# Side-chain replacements in a minibinder against YtxJ

The target was the bacillithiol system redox-active protein YtxJ from Bacteroidota.

Target sequence: MKLFGSILGGTNKPENSSLSWQHLTDQLMLEELKEVSFEQPVMVYKHSTRCGISSMMLSRLERNYDLEQDALRCYFLDLIKYRNLSEQLAEAFGVRHESPQVMLIRNGKAVYHASHGDIDLTTIKEFLGL

Starting binder sequence: EELYSIDQFDEDQYSDPSQREFLRKFKNFLRRKYRGSPRGGKLTSKEMMKMHDFFNNYRKKNPNGDFEDFERRFDEFMSQ

A model of the two together, with the target as the first chain:
């Protein structure tokens, strides 16, 4: 259960989602997330710090996020900073690179992806059976 | 209201060189079209999304379309 903010303290905190990102920063983490995907669904969000659409979609996803921590393991990729990792991700899961892009990974495979304005938490939840 | 620059239509949105080149033409076209606008060419989030969606839909339906055809259709779309 999310902690309720106090009367004034709650309004002074960022009105951020309960979404907890693991930042994908190296190739070993790419192998790790593949292994994790056999135990719980994995989401990877590819973000461009230069792209307005990416910022808009990220904000929308975070604002609307209401899943329990163990329902979905969430990874964040800064594709400007880690271009090689972005290329490796696309290759490993056979999903053509776009940004922003979300991938859902289960049992070592990308079972769903969406890009740009198609990124939508409701669709993701439906895919997860939630 | 948050405003976005035309430069935030970023080429890293696409991996395909043809798509990147078309985006560069689109950005140059937008810079010309909105030069001297009251907001100095800045776009609202709604405008940026609308333009982005049109660009992607056009490219999907017209992978071999030329930029002149795109410009005409864009102007018609945005005049609604």

Every structure and effect reported here came from computational prediction, and none was measured.

## The second helix and the adjoining loop

The first mutant carried N56R in the binder's second helix, where Asn56 only grazed target His116. The prediction for N56R was that binding went up relative to the starting design. Arg56 lay against His116 and formed a salt bridge with target Asp118, so the gain probably came from a side chain long enough to reach the carboxylate and charged to complement it. This mutant became the reference, the design against which subsequent mutants were compared.

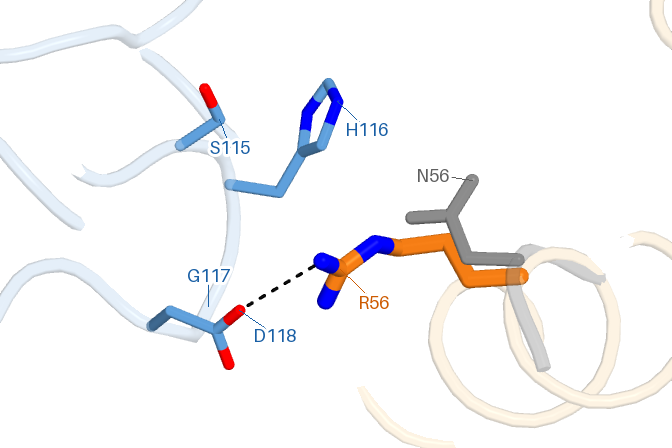
N56R beside target Ser115, His116, Gly117 and Asp118, with the old side chain in gray, the new one in orange and the target residues in blue. These views use one predicted model apiece and draw its polar contacts as dashes; the text counts only contacts that most of the models share.

D16E lengthened an aspartate in the binder's N-terminal loop that had made marginal contact with target Arg96. The mutant's predicted binding paralleled that of the reference. Glu16 rested against Arg96 and formed a salt bridge with it, while binder Asp12 lost contact with target Ile80. An ion pair exposed to water often contributes little, which may have been the case here. The replacement was not kept.

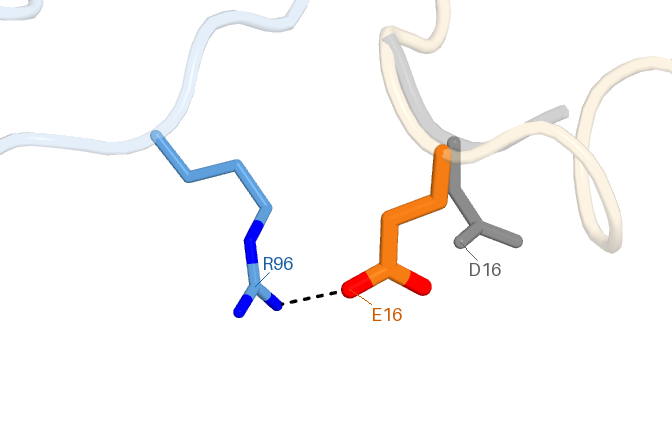
D16E beside target Arg96.

Y14F/M49F altered both the loop and the helix. Binder Tyr14 had leaned on target His116, and binder Met49 on a hydrophobic patch formed by target Ile53, Met56 and Met57. Predicted affinity following the two replacements turned out far lower. Phe14 still met His116, but Phe49 touched Met57 and Gly117 and had left Ile53 and Met56. A rigid ring may have followed this patch less well than a flexible methionine, although the missing tyrosine hydroxyl could also have mattered.

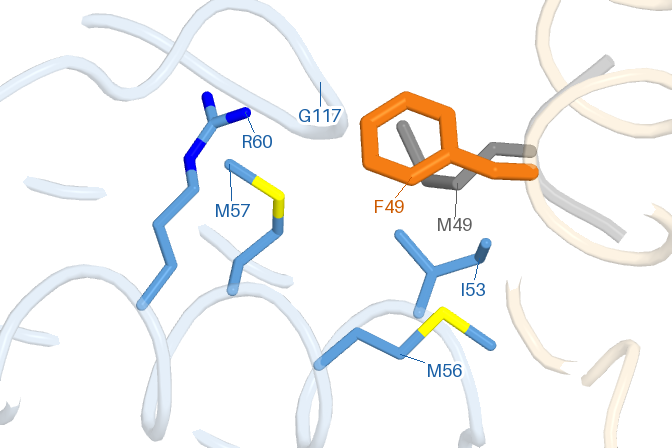
M49F among target Ile53, Met56, Met57, Arg60 and Gly117.

## The N-terminal loop

Q8Y/D12Y introduced two aromatic residues into the loop. Binder Gln8 had shared a main-chain hydrogen bond with target Gly52. Binder Asp12 had formed salt bridges with target Arg50 and Arg83, touched Ile80, and hydrogen-bonded through its backbone to His97 and Ser99. Modelled with the target, this mutant was seemingly a much weaker binder. It could not be placed reliably, so its contacts were unknown. A bulky ring plausibly suited the arginine-flanked site less well than a small polar group, but the effect of Q8Y could not be separated.

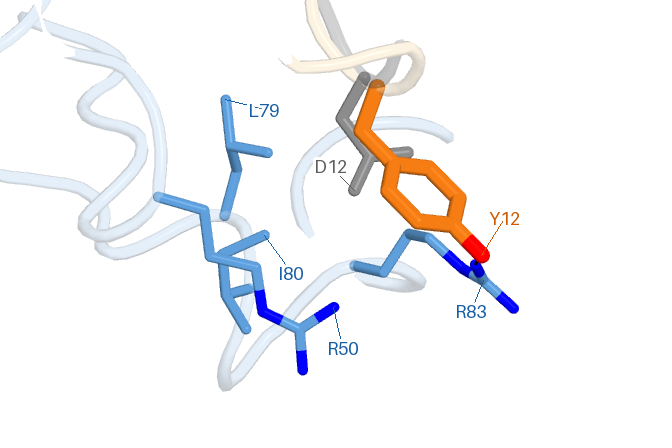
D12Y with target Arg50, Leu79, Ile80 and Arg83.

Q13D shortened and charged a loop glutamine that had sat against target Cys51 and Ser99 and shared a main-chain hydrogen bond with the latter. With Q13D, the predicted association seemed to deteriorate sharply. Asp13 preserved these contacts and added a hydrogen bond to Ser99, but the neighbouring binder Asp12 lost its backbone bonds to target His97 and Ser99, along with its contact with Ile80. The new bond may therefore have come at the expense of the loop's wider fit.

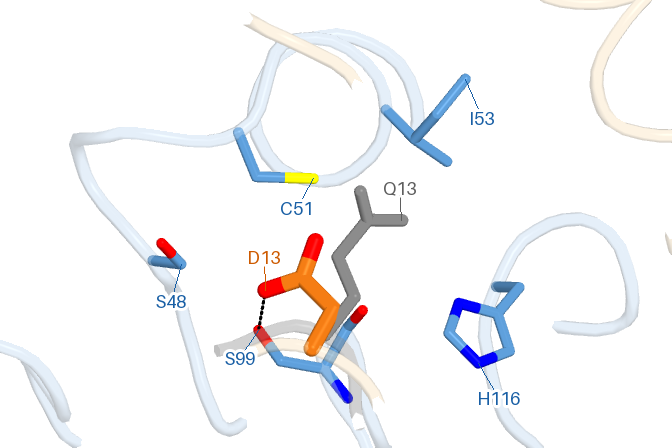
Q13D among target Ser48, Cys51, Ile53, Ser99 and His116.

Q13N shortened the same glutamine, beside target Cys51 and Ser99, while retaining a neutral amide. The computed verdict was that binding went down steeply. Asn13 kept the original contacts and gained a hydrogen bond to the backbone of Ser99. However, binder Asp12 again lost its bond to Ser99 and its contact with Ile80, and binder Ser15 no longer lay against target His97. Charge alone thus could not account for the result with Q13D, and both shorter side chains appeared to disturb their neighbours.

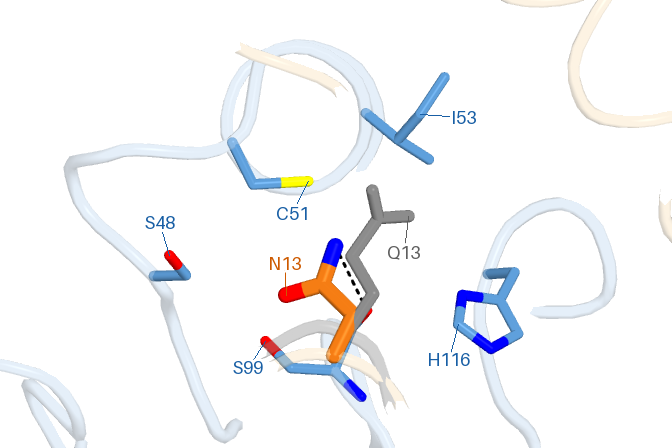
Q13N among target Ser48, Cys51, Ile53, Ser99 and His116.

Y4D/D7P changed the beginning of the loop, where binder Tyr4 had covered target Gly52 and Met56 and binder Asp7 had brushed target Arg50. In the prediction, this mutant underperformed the reference by a wide margin. Neither new residue held a consistent contact. Binder Asp10 left target Cys51, while binder Phe9 and Tyr14 picked up target Ile53 and Glu98, respectively. Removing the ring from a nonpolar surface was a likely cost, and proline may also have constrained the loop unfavourably.

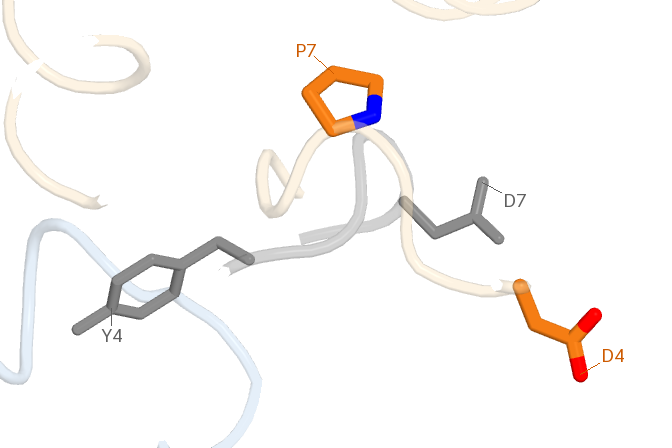
Y4D/D7P, with the earlier binder overlaid on the new pose and no target residue near enough to be drawn.

Y14Q exchanged the binder ring that rested on target His116 for a flexible amide. Computed affinity following Y14Q turned out much lower, and no dependable binding arrangement emerged. Because this was a single replacement, it showed that the prediction depended heavily on Tyr14. The ring may have supplied a flat surface for the histidine, helped to organise the loop, or both.

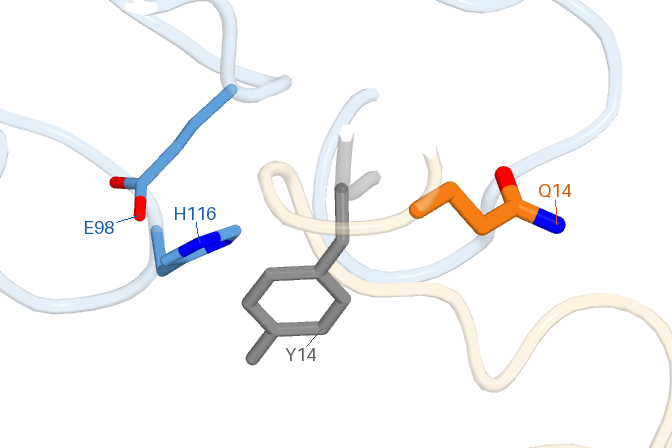
Y14Q overlaid on the earlier design's pose, beside target Glu98 and His116.

Y4W/D16V enlarged the binder ring over target Gly52 and Met56 and replaced the aspartate at the fringe of target Arg96. The modelled mutant was seemingly a stronger binder. Trp4 retained the tyrosine's contacts and extended to target Ser55, and Val16 settled against Arg96, although binder Asp12 lost contact with target Ile80. The broader indole and the valine could each have buried more surface, and neither could be credited alone. Both were carried forward with N56R as the new reference.

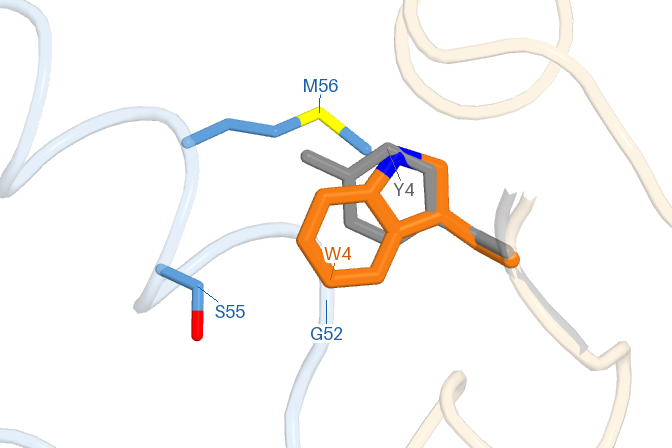
Y4W over target Gly52, Ser55 and Met56.

## The polar contacts of the helix and loop

R56E reversed the charge of the binder residue that lay against target His116 and paired with Asp118. With R56E, the modelled association seemed to deteriorate. Glu56 still touched His116 and hydrogen-bonded to it, binder Lys60 took over the salt bridge with Asp118, and binder Gln13 also reached His116. Binder Ser45, meanwhile, lost target Met56. The new contacts apparently did not compensate for placing one carboxylate near another, consistent with a preference for arginine here.

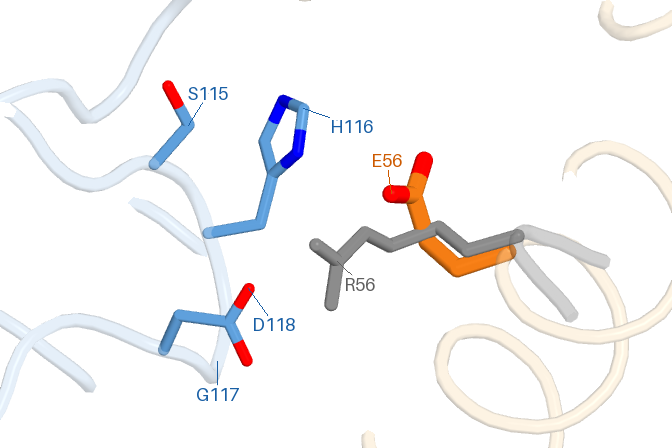
R56E beside target Ser115, His116, Gly117 and Asp118.

W4F/D12E reduced the binder ring spanning target Gly52, Ser55 and Met56, and lengthened the aspartate that engaged target Arg83, His97 and Ser99. The prediction for this pair was that binding went down. Phe4 no longer reached Ser55, and Glu12 kept the salt bridge to Arg83 and the backbone bond to His97 but lost the bond to Ser99. The smaller ring, a slight displacement of the loop by the longer acid, or both could have been responsible.

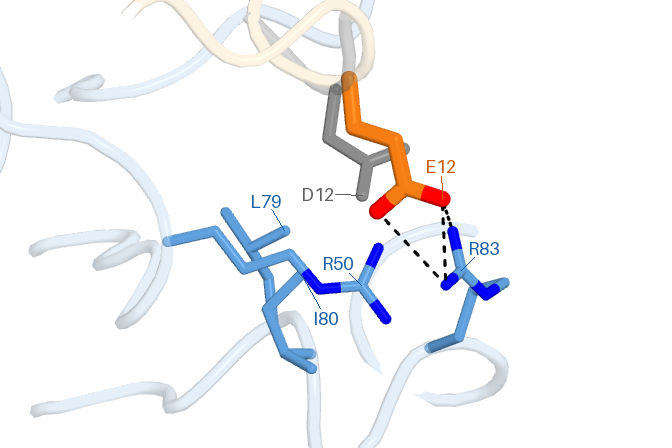
D12E with target Arg50, Leu79, Ile80 and Arg83.

D12E/M48L combined the same lengthening beside target Arg83 with a replacement in the helix, where binder Met48 had lain over target Gly52, Ile53 and Met56. Predicted binding fell far short of the reference. Glu12 again lacked the bond to target Ser99, whereas Leu48 touched the same residues as the methionine. Binder Ser45 lost target Met56, and binder Gln8 made additional contact with Gly52, including a hydrogen bond. Branched leucine may have seated the helix differently, but the contacts did not fully explain so large a decline.

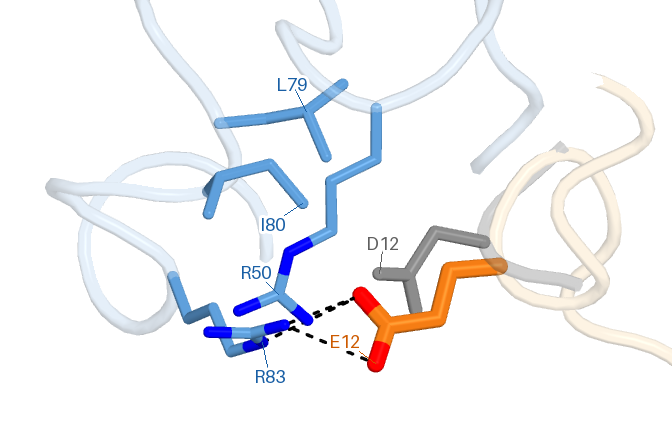
D12E, from the D12E/M48L mutant, with target Arg50, Leu79, Ile80 and Arg83.

W4F/Q13E paired a smaller ring in place of binder Trp4, over target Gly52, Ser55 and Met56, with an acid in place of binder Gln13, beside target Cys51 and Ser99. Predicted affinity turned out far lower. Phe4 again missed Ser55, while Glu13 retained the glutamine's contacts and added target His116. These modest changes did not explain the size of the effect. Glutamate matches glutamine in length, so one possibility was that a partly enclosed charge carried a penalty of its own.

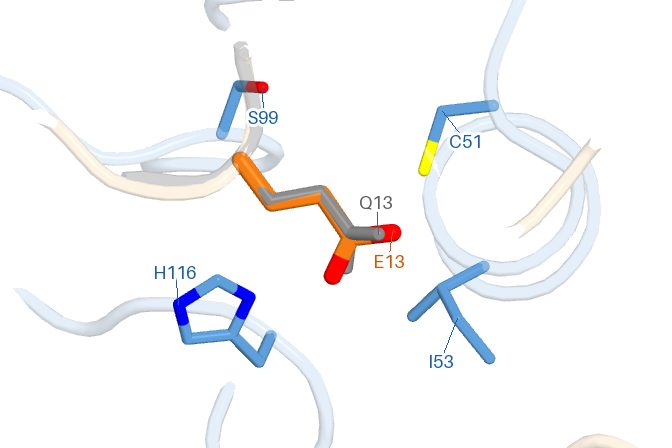
Q13E among target Cys51, Ile53, Ser99 and His116.

D12N/V16A neutralised the binder aspartate that paired with target Arg83 and bonded to His97 and Ser99, and trimmed the valine beside target Arg96. In the modelled complex, the mutant was seemingly no different as a binder, and the reference was retained. Asn12 hydrogen-bonded to Arg83, kept both backbone bonds and touched target Leu79 and Ile80, while Ala16 made no lasting contact. Unless the two effects cancelled, this suggested that size and hydrogen bonding mattered more than charge at position 12, and that Val16 contributed little.

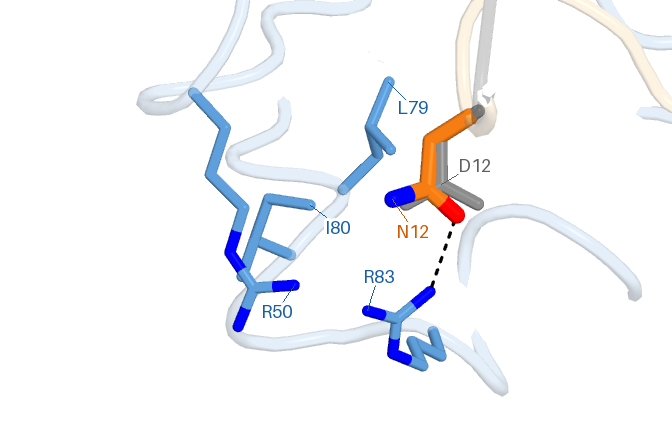
D12N with target Arg50, Leu79, Ile80 and Arg83.

D10N/R56H removed two binder charges. Asp10 had hydrogen-bonded to target Ser48 and lain against Arg50 and Cys51, while Arg56 had engaged target His116 and Asp118. With these replacements, the predicted association seemed to deteriorate greatly. Asn10 stayed against Arg50 and Cys51 but bonded to the Arg50 backbone instead of Ser48, and His56 remained on His116 with only a hydrogen bond to Asp118. Elsewhere, binder Trp4 lost target Ser55 and binder Met48 lost Gly52, while binder Gln8 and Phe9 gained contacts with Gly52 and Ile53. Weaker charge complementarity at either site may have contributed.

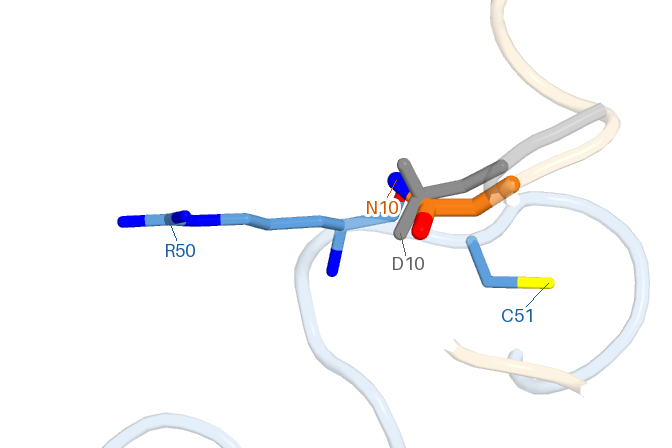
D10N beside target Arg50 and Cys51, with the earlier binder overlaid on the new pose.

## The central loop and the hydrophobic patch

Q13N/Y14H replaced the adjacent binder residues that had met target Cys51 and Ser99 (Gln13) and target His116 (Tyr14). The computed verdict was that binding went down markedly. Asn13 held no persistent contact, and His14 lay against target Arg83 and hydrogen-bonded to it. Binder Asp10 lost its bond to target Ser48, and binder Asp12 its backbone bonds to His97 and Ser99. The loop appeared to have slipped out of register, although Q13N alone had already been very costly and the histidine's share was uncertain.

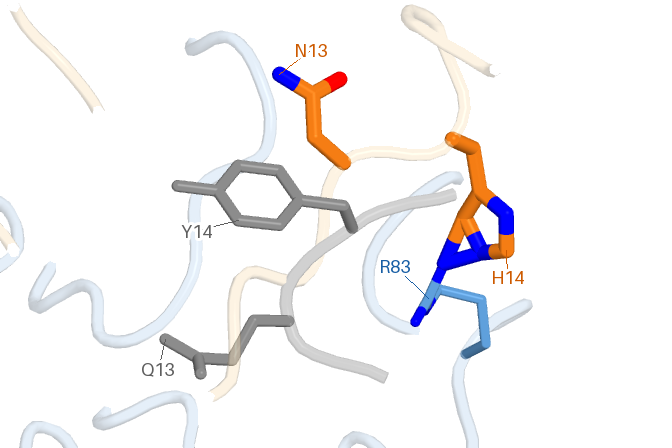
Q13N/Y14H near target Arg83, with the earlier binder overlaid on the new pose.

D10E/Y14A lengthened the binder acid beside target Ser48, Arg50 and Cys51 and removed the ring from target His116. This mutant heavily underperformed the reference in predicted binding. The binder shifted on the target, leaving Glu10 only skimming Arg50 and Cys51 and Ala14 without a stable partner. Binder Asp12 traded its backbone bonds for other contacts with target His97 and Ser99, and binder Gln13 left Cys51. Loss of the tyrosine was a plausible cause, given Y14Q, but the longer acid may also have fitted poorly.

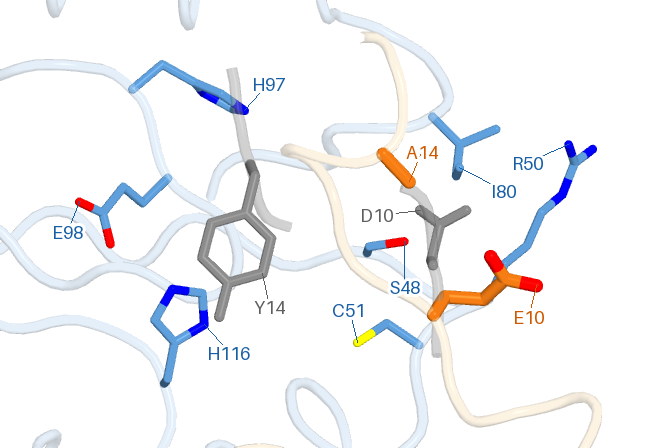
D10E/Y14A with target Ser48, Arg50, Cys51, Ile80, His97, Glu98 and His116.

Q8E/Q13E converted two binder glutamines to acids. Gln8 had shared a main-chain hydrogen bond with target Gly52, and Gln13 one with target Ser99 while also touching Cys51. Computed affinity turned out far lower, and the position of the binder was too uncertain for contacts to be assigned. Extra negative charge in an already acidic loop may have disfavoured its bound shape. The result agreed with that of W4F/Q13E, though neither mutant isolated Q13E.

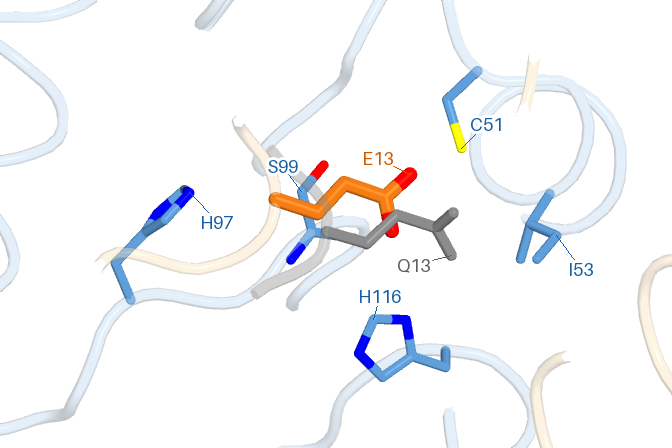
Q13E, from the Q8E/Q13E mutant, with target Cys51, Ile53, His97, Ser99 and His116.

M48G removed the helical side chain that had covered target Gly52, Ile53 and Met56. Modelled with the target, the mutant was seemingly a far weaker binder. Gly48 made no sustained contact, binder Ser45 lost target Met56, and binder Trp4 lost Ser55. Trp4 and binder Phe9 gained contact with Ile53, and binder Gln8 with Gly52, as though the loop had partly filled the vacancy. The probable cost was lost hydrophobic burial, perhaps compounded by the tendency of glycine to destabilise helices.

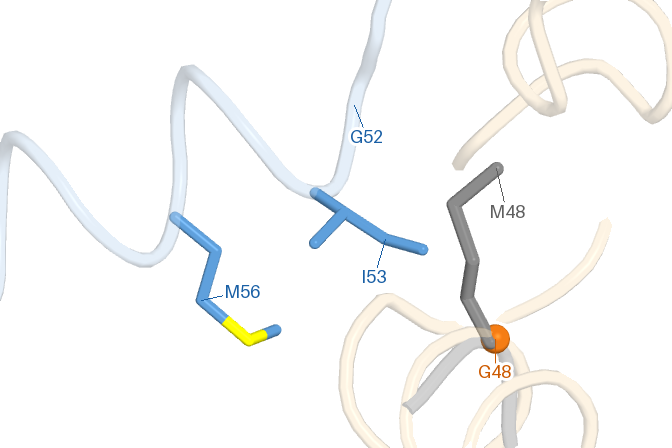
M48G over target Gly52, Ile53 and Met56.

## The complex and the preferences of the target

The best design overall carried Y4W/D16V/N56R. It was predicted to bind far better than the starting design, and its interface was modelled with confidence.

Final binder sequence: EELWSIDQFDEDQYSVPSQREFLRKFKNFLRRKYRGSPRGGKLTSKEMMKMHDFFRNYRKKNPNGDFEDFERRFDEFMSQ

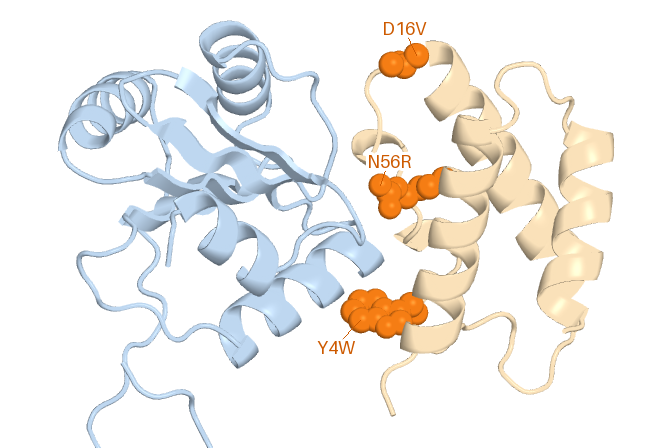
The whole final complex, with the target in pale blue, the binder in pale orange and the side chains that differ from the start as orange spheres.

The predictions favoured a binder that covered the target's helical patch, from Gly52 to Met57, with large nonpolar side chains. These were tryptophan at binder position 4 and flexible methionines at positions 48 and 49. Glycine at 48 was strongly disfavoured, and mutants containing Leu48, Phe49, Phe4 or Asp4 also fared worse, though always alongside another replacement. Around target His116 and Asp118, the predictions favoured tyrosine at binder position 14 and a long, positive side chain at 56, where arginine surpassed both asparagine and glutamate.

In the loop, the favoured arrangement kept Asp10 beside target Ser48 and Arg50, a short aspartate or asparagine at 12 facing target Arg83, and a neutral, full-length Gln13 against target Cys51 and Ser99. Position 16, near target Arg96, appeared tolerant. The predictions argued against shortening or charging Gln13, enlarging residue 12 or replacing Tyr14, and an added hydrogen bond did not help when the loop's existing backbone bonds were lost with it.